A binder at this site must cover exposed nonpolar side chains while satisfying the charges and backbone hydrogen-bonding groups that surround them. The target is a bacterial DUF2442 domain-containing protein, and the site is assembled from strands, loops and a little helix. The binder is a nanobody, and both chains are numbered sequentially, without an antibody numbering scheme. All structures here are modeled, and every effect on binding is a prediction drawn from them, not a measurement.

Target sequence: MYWDVKTVKPLPDFRIYVEIEDGRKGIFDLKPYLDHGVFRELRDVHYFNRVGIVFGAITWPNEQDIAPETLLSEMLPVESTTPNPAPRCPPVMLTAEIVSARSSPAS

Starting nanobody: EVQLVESGGGLVQPGGSLTLSCAASGSISSYFLMAWYRQAPGKKRELVAGIFRKGRTGYMDSVKGRFTISRDNAKNSVYLQMNSLRAEDTAVYYCTANEEPPLDYLGADYWGQGTLVTVSS

Predicted starting complex, target first:
């Protein structure tokens, strides 16, 4: 799908760099999620750095996943040379717990 | 170094079934992901099915409901049951393993030599 993640790289301060199938590039900040459920494990920097991609989705070894809608709506573009644009109203309805839409063992 | 040996490939008619097997030289219960990739002539390599260390499975959309990945930790083996085969399933199938979640285009840490599946009348 055009929203599939093709590349991920862990960055300092609980952030990840991502490249999307459609060519978008961005930085996603995990800090808002570190106090939520299964994402608390990401507070360990050594564990945080073990991020990867399975079936176009960002995942960690214990199967923490980020929903594509959350990733795309909240990541900050990295190819912009423009100073910070006007404030955005991100659609933050999807939380870390919802980002595990692929977590069903039967799927 | 882990060795992965695929078997079970062959020629099968459309609508037929085939079971691929992958024997590993080391314990498979410790890997984050074991998976099957395939590559058809002139096509990009694609992840077909995967089984996570905890037992969750995943599939590419075009094979859901037709293919089933499973494993037998006692035999150090992973299987791909392929049902309702179509001509577009023709490819070399590779057994793979990752110790960690795979990075994008790096794919898998360990690759078998591949087994050819041909779906043709």
């Amino acid at each position: 799908m055009y929203w599939d993640v093709k590349t991920v790289k862990p960055l300092p301060d609980f952030r990840i760099y991502v490249e999307i199938e459609d060519g978008r590039k961005g930085i996603f900040d995990l800090k808002p999620y570190l106090d939520h459920g299964v994402f608390r494990e990401l507070r360990d920097v050594h564990y945080f750095n073990r991020v990867g991609i399975v079936f176009g989705a960002i995942t960690w070894p214990n199967e923490q996943d980020i929903a594509p809608e959350t990733l795309l709506s909240e990541m900050l573009p990295v190819e912009s040379t423009t100073p910070n644009p006007a404030p955005r109203c991100p659609p933050v309805m999807l939380t870390a717990e919802i980002v595990s839409a692929r977590s069903s063992p039967a799927s | 170094e882990v060795q992965l040996v695929e078997s079970g490939g062959g020629l099968v008619q459309p609508g037929g079934s085939l079971t691929l097997s992958c024997a590993a030289s080391g314990s498979i219960s410790s890997y984050f992901l074991m998976a099957w990739y395939r590559q058809a002539p002139g096509k990009k390599r694609e992840l077909v099915a995967g089984i996570f260390r905890k037992g969750r499975t995943g599939y590419m959309d075009s094979v859901k409901g037709r293919f089933t990945i499973s494993r037998d930790n006692a035999k150090n083996s992973v299987y791909l049951q392929m049902n309702s085969l179509r001509a577009e399933d023709t490819a070399v199938y590779y057994c793979t393993a990752n110790e960690e979640p795979p990075l994008d285009y790096l794919g898998a840490d360990y690759w078998g030599q591949g087994t050819l599946v041909t779906v043709s009348s």

At the outset, the binder's F32, L33 and F52 gather around target V54, and its framework residue L47 rests against target F55. CDR2 meets the target's N62, E63 and D65, while CDR3 runs past the target's R50, I53, V8 and T7. Each mutant is made from, and compared with, the best design so far, called the parent.

For this binder, changing D to W at position 104 is predicted to hinder binding severely. The CDR3 aspartate lies against target T7, whereas the tryptophan mutant cannot be placed on the target with confidence. The indole may be too bulky for this spot, and the starting design remains the parent.

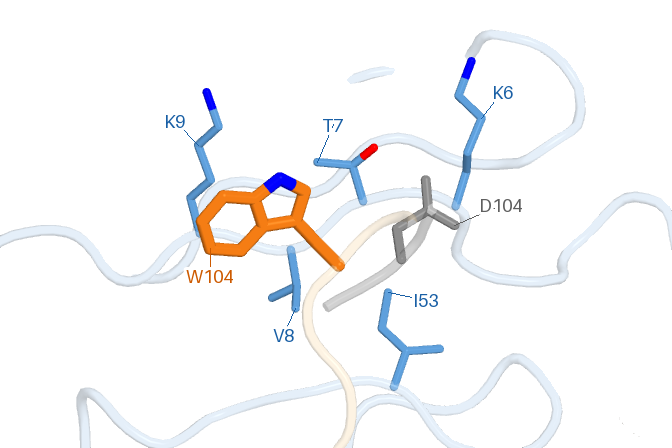
D to W at binder position 104, with the old side chain in gray, the new one in orange, and target K6, T7, V8, K9 and I53 in blue. The close-ups each come from a single predicted structure, whose polar contacts are dashed; only those that persist from model to model count as bonds in the text.

With the parent as the baseline, combining R to K at position 56, T to F at position 57 and P to L at position 102 sharply lowers predicted affinity. In the parent, R56 forms salt bridges with target E63 and D65, T57 grazes the target's C-terminus, and P102 makes a backbone hydrogen bond with target I53. The mutant has no reliable pose, so the loss cannot be traced to any one change.

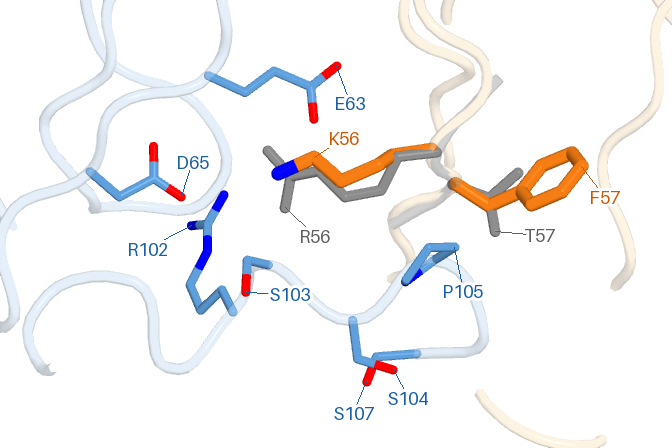
R to K at position 56 and T to F at position 57, laid onto the parent's pose near target E63, D65 and S107.

The prediction for Y to R at position 59 is that it does essentially nothing to binding. The CDR2 tyrosine only brushes target F55 and S107, and arginine keeps just the faint contact with F55, which suggests a peripheral position. Binder F32 gains a contact with target T59, but the change is not retained.

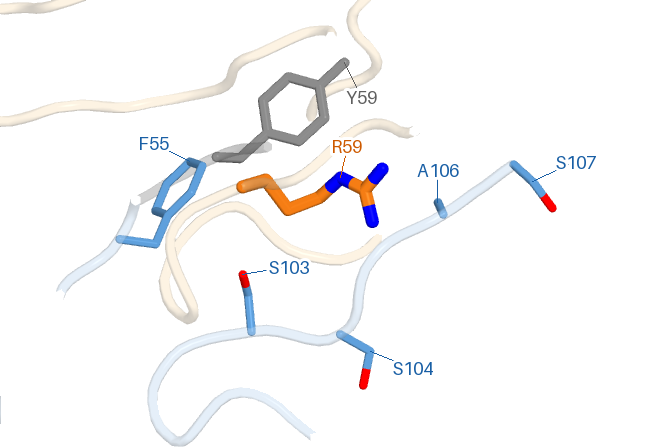
Y to R at position 59, beside target F55 and S107.

Provided L is changed to Q at position 103, the binder's hold is expected to tighten. Leucine simply packs against target V8. Glutamine preserves that packing, pairs its backbone with that of V8, and hydrogen bonds to the backbone of target V51. Its amide probably satisfies a polar group that a hydrocarbon cannot, and this mutant becomes the parent.

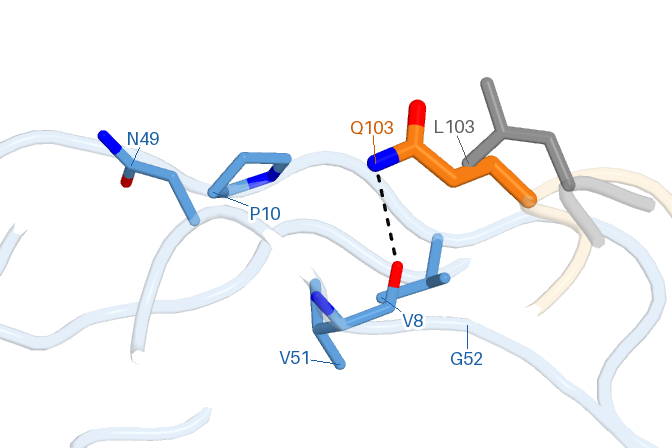
L to Q at position 103, among target V8, P10, N49, V51 and G52.

Together, F to W at position 52, R to H at position 56 and P to Y at position 101 greatly hinder modeled binding. The parent's F52 sits against target V54 and E63, its R56 pairs with target E63 and D65, and its P101 nestles against target G52, W60 and P61. No credible complex emerges for the mutant. Crowding by the larger rings and loss of charge are both plausible causes, but they cannot be separated.

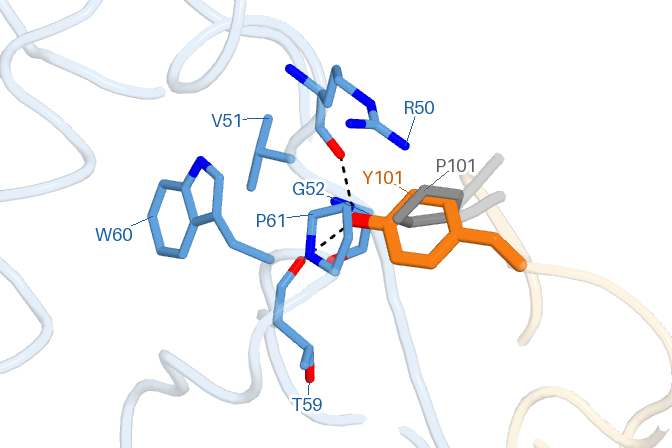
P to Y at position 101, near target G52, W60 and P61.

Relative to the parent, P to F at position 102 lowers computed affinity by a wide margin. Proline engages target I53 through a backbone hydrogen bond, and with phenylalanine the binder's placement becomes uncertain. Either the backbone needs proline's rigidity or a large hydrophobic side chain is unwelcome, and this mutant alone cannot distinguish the two.

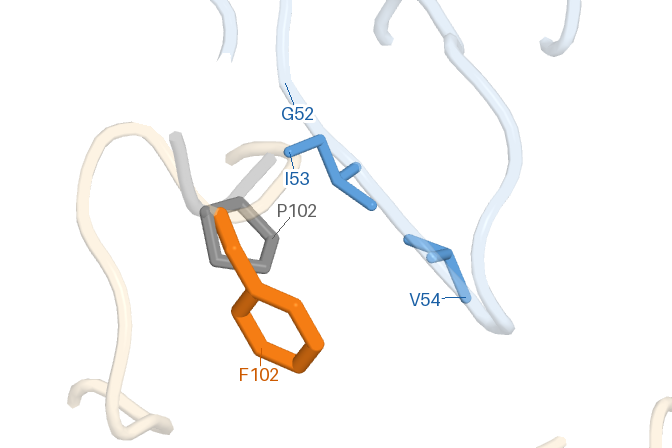
P to F at position 102, beside target G52, I53 and V54.

For P to K at position 102, the prediction is enhanced binding. The backbone bond to target I53 persists and the binder shifts on the target, so proline itself is dispensable. Lysine gains no new contact that would explain the improvement, although a flexible, polar chain may be easier to accommodate than a hydrophobic one. K102 joins Q103 in the parent.

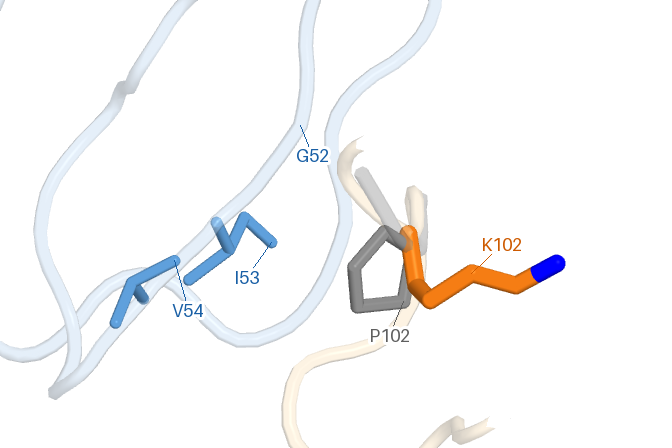
P to K at position 102, beside target G52, I53 and V54.

With D to K at position 104, the binder's hold is expected to loosen. Both residues only skim target K6, T7 and I53, although the pose moves. Placing a positive charge near target K6 may be unfavorable, but such faint contacts do not establish a cause.

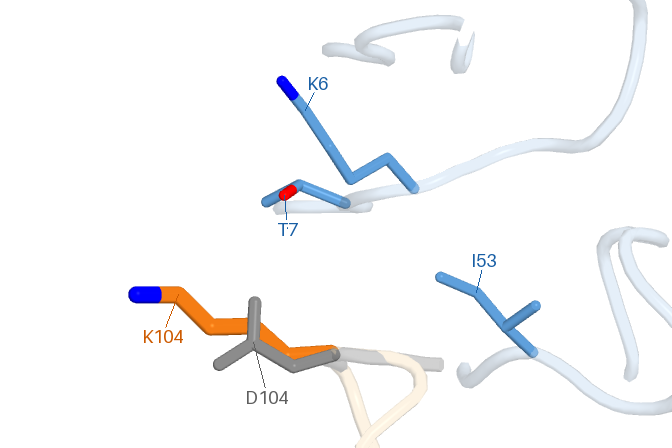
D to K at position 104, near target K6, T7 and I53.

On its own, R to H at position 56 hinders predicted binding. Histidine packs against target E63 and hydrogen bonds to it, but arginine's salt bridges to E63 and D65 are gone. A short, mostly neutral ring appears to be a poor substitute for a long cation facing this acidic loop, and the parent keeps R56.

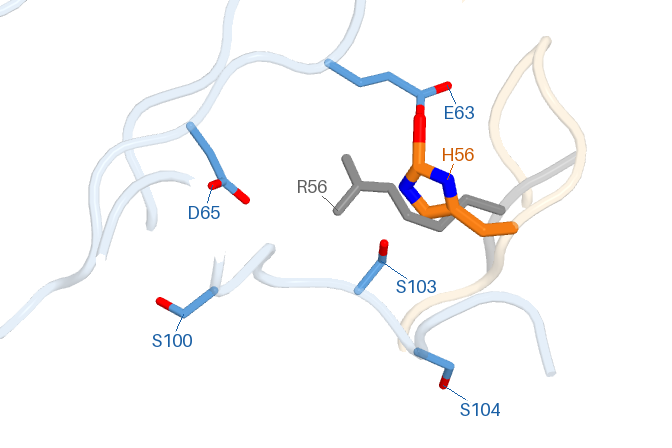
R to H at position 56, with target E63 and D65.

Against the same parent, F to M at position 32, F to H at position 52 and E to D at position 100 greatly lower modeled affinity. M32 keeps target V54 and P61 but loses T59, while H52 gives up target V54 and gains a hydrogen bond to E63. D100 preserves the salt bridge with target R50, and the pose shifts. Thinner nonpolar packing is a reasonable explanation, though no change is isolated.

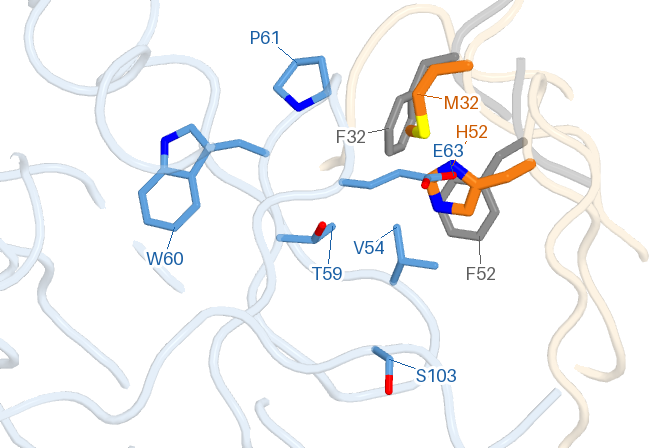
F to H at position 52 and F to M at position 32, around target V54, T59, P61 and E63.

Changing Y to D at position 105 is predicted to leave binding about where it was. In the current parent, this CDR3 tyrosine packs against target K6 and shares a backbone hydrogen bond with it. Aspartate keeps the bond in a shifted pose, but loses the packing and approaches the like charge of target E21. The tolerance suggests that the backbone matters more here than the ring. The parent is unchanged.

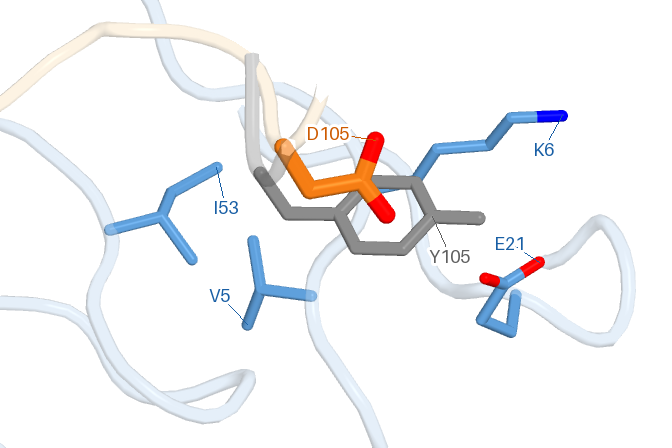
Y to D at position 105, near target V5, K6, E21 and I53.

When R to G at position 53, E to S at position 100 and Y to N at position 105 are all present, the modeled hold loosens drastically. The binder loses both the hydrogen bond from R53 to the backbone of target P61 and the salt bridge from E100 to target R50, with nothing in their place. Asparagine retains the tyrosine's contacts with target K6, so suspicion falls on the other two changes, without singling out either.

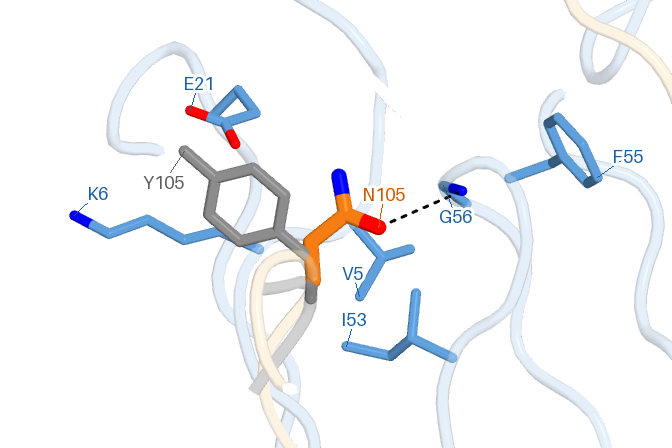
Y to N at position 105, near target V5, K6, E21 and I53.

For this binder, D to E at position 104 is predicted to hinder binding. Glutamate packs against target T7, which aspartate only grazes in this parent, and the pose moves. The closer contact does not explain the loss. Since the charge is conserved, and tryptophan and lysine also fare poorly, the position may prefer a short side chain.

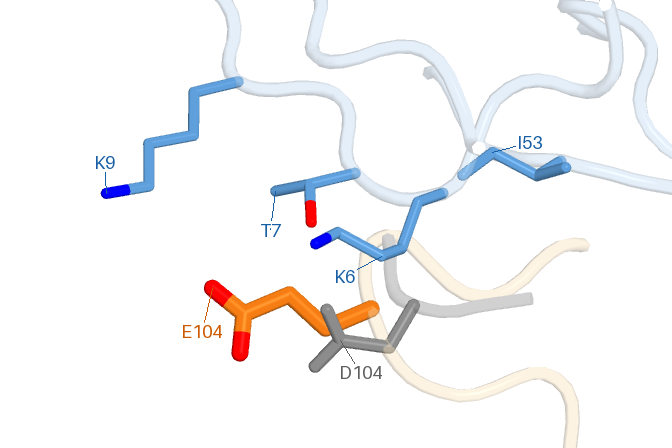
D to E at position 104, near target K6, T7, K9 and I53.

Compared with the parent, F to V at position 32 steeply lowers computed affinity. The CDR1 phenylalanine spans target V54, T59 and P61, whereas valine scarcely reaches P61 and the binder is displaced. Hydrophobic character alone seems insufficient, and the patch probably needs the reach and broad face of the ring.

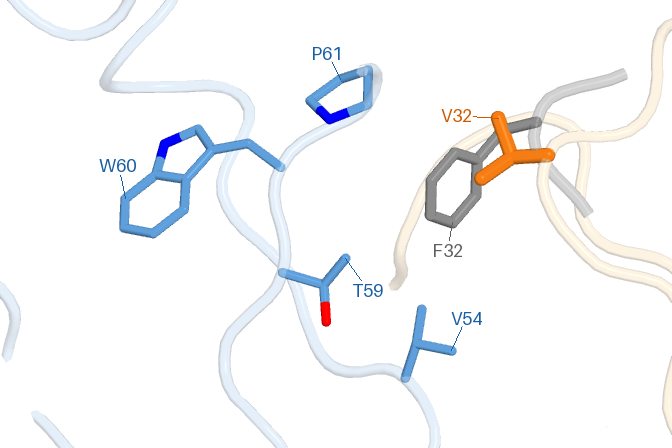
F to V at position 32, with target V54, T59, W60 and P61.

The predicted effect of Q to T at position 103 is reduced binding. Threonine keeps the backbone pairing and packing with target V8 but loses the hydrogen bond to the backbone of target V51. Taken with the earlier leucine, this implies that the side chain must be both polar and long enough to reach that backbone.

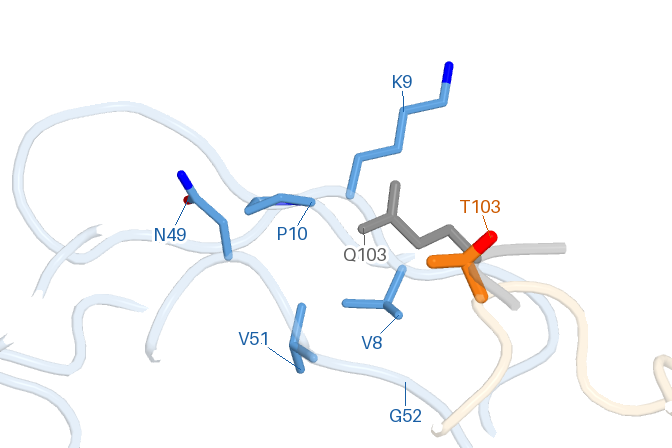
Q to T at position 103, among target V8, P10, N49 and V51.

Provided T to L at position 57, Y to K at position 105 and L to G at position 106 are made together, the binder's hold is expected to tighten. K105 retains the backbone bond and packing with target K6 and adds salt bridges to target D4 and E21. Position 57 loses its glancing contact with the target's tail, and position 106 has no persistent contact before or after. The salt bridges are the most visible explanation, but the other changes may contribute, and all three pass into the parent.

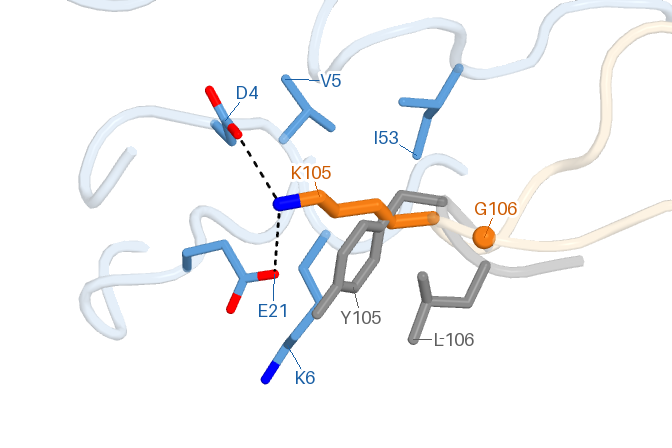
Y to K at position 105 and L to G at position 106, near target D4, K6 and E21.

In this background, R to L at position 53, K to R at position 54 and Q to D at position 103 strongly hinder predicted binding. L53 forfeits arginine's hydrogen bonds to target P61 and N62, although R54 adds bonds to target N62 and E63 where lysine only packed against E63. D103 keeps its backbone pairing with target V8 but loses the packing and the bond to target V51. The bonds from binder D104 to target T7 and from binder K105 to the backbone of target K6 also disappear, suggesting that this stretch of CDR3 sits less securely.

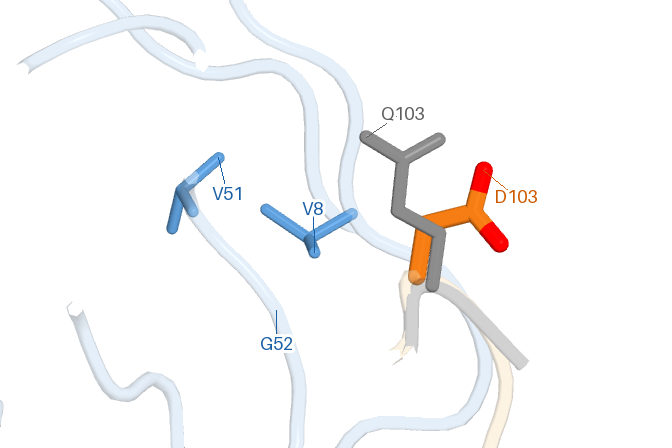
Q to D at position 103, with the parent laid onto the mutant's pose beside target V8, V51 and G52.

With the parent as the baseline, G to N at position 58, E to D at position 99 and K to E at position 105 lower modeled affinity. N58 packs against target F55, which glycine hardly reaches, and position 99 makes no lasting contact in either form. E105 still holds target K6, but exchanges the salt bridges to target D4 and E21 for a like charge near E21. The charge reversal is the likeliest cause, though it is not tested alone, and none of these changes is kept.

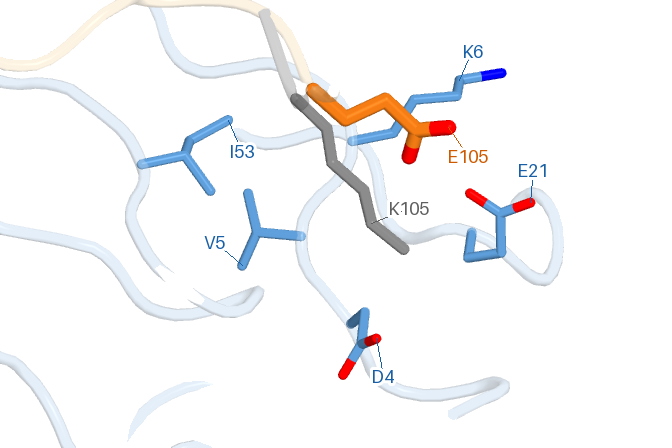
K to E at position 105, near target D4, K6 and E21.

The best design overall carries T to L at position 57, P to K at position 102, L to Q at position 103, Y to K at position 105 and L to G at position 106. Its predicted binding is far better than that of the starting nanobody, and its interface is modeled with moderate confidence.

Final nanobody: EVQLVESGGGLVQPGGSLTLSCAASGSISSYFLMAWYRQAPGKKRELVAGIFRKGRLGYMDSVKGRFTISRDNAKNSVYLQMNSLRAEDTAVYYCTANEEPKQDKGGADYWGQGTLVTVSS

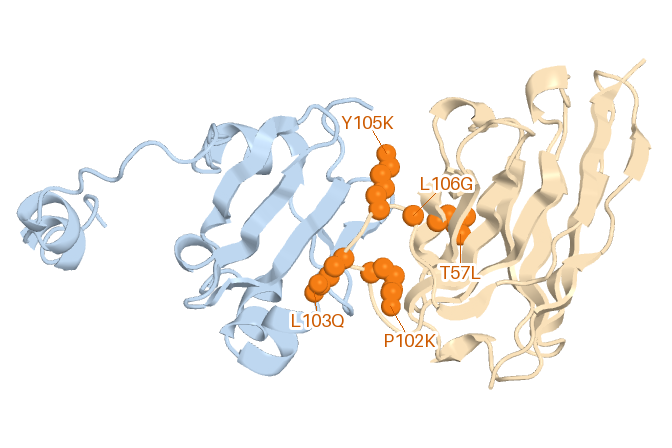
The whole final complex, with the target in pale blue, the binder in pale orange and the side chains that differ from the start as orange spheres.

The predictions favor a binder that lays its CDR3 backbone against the target's, pairing positions 102, 103 and 105 with target I53, V8 and K6, respectively. Along this stretch they prefer lysine at 102, a glutamine at 103 that can reach the backbone of target V51, and the short aspartate at 104. They also favor a broad aromatic ring at binder position 32 over target V54, T59 and P61. The binder's L33, L47, F52 and P101 complete the nonpolar packing, although none is tested alone.

Around that core, the models favor complementary charge, most clearly arginine at binder position 56 facing target E63 and D65. Support for K105 beside target D4 and E21, for E100 beside target R50, and for the hydrogen bonds of binder R53 comes from combined changes. The changes predicted to be best avoided are a small side chain at 32, a bulky hydrophobe at 102, a shorter or nonpolar residue at 103, a larger one at 104, and loss of the positive charges that face the target's acidic loops.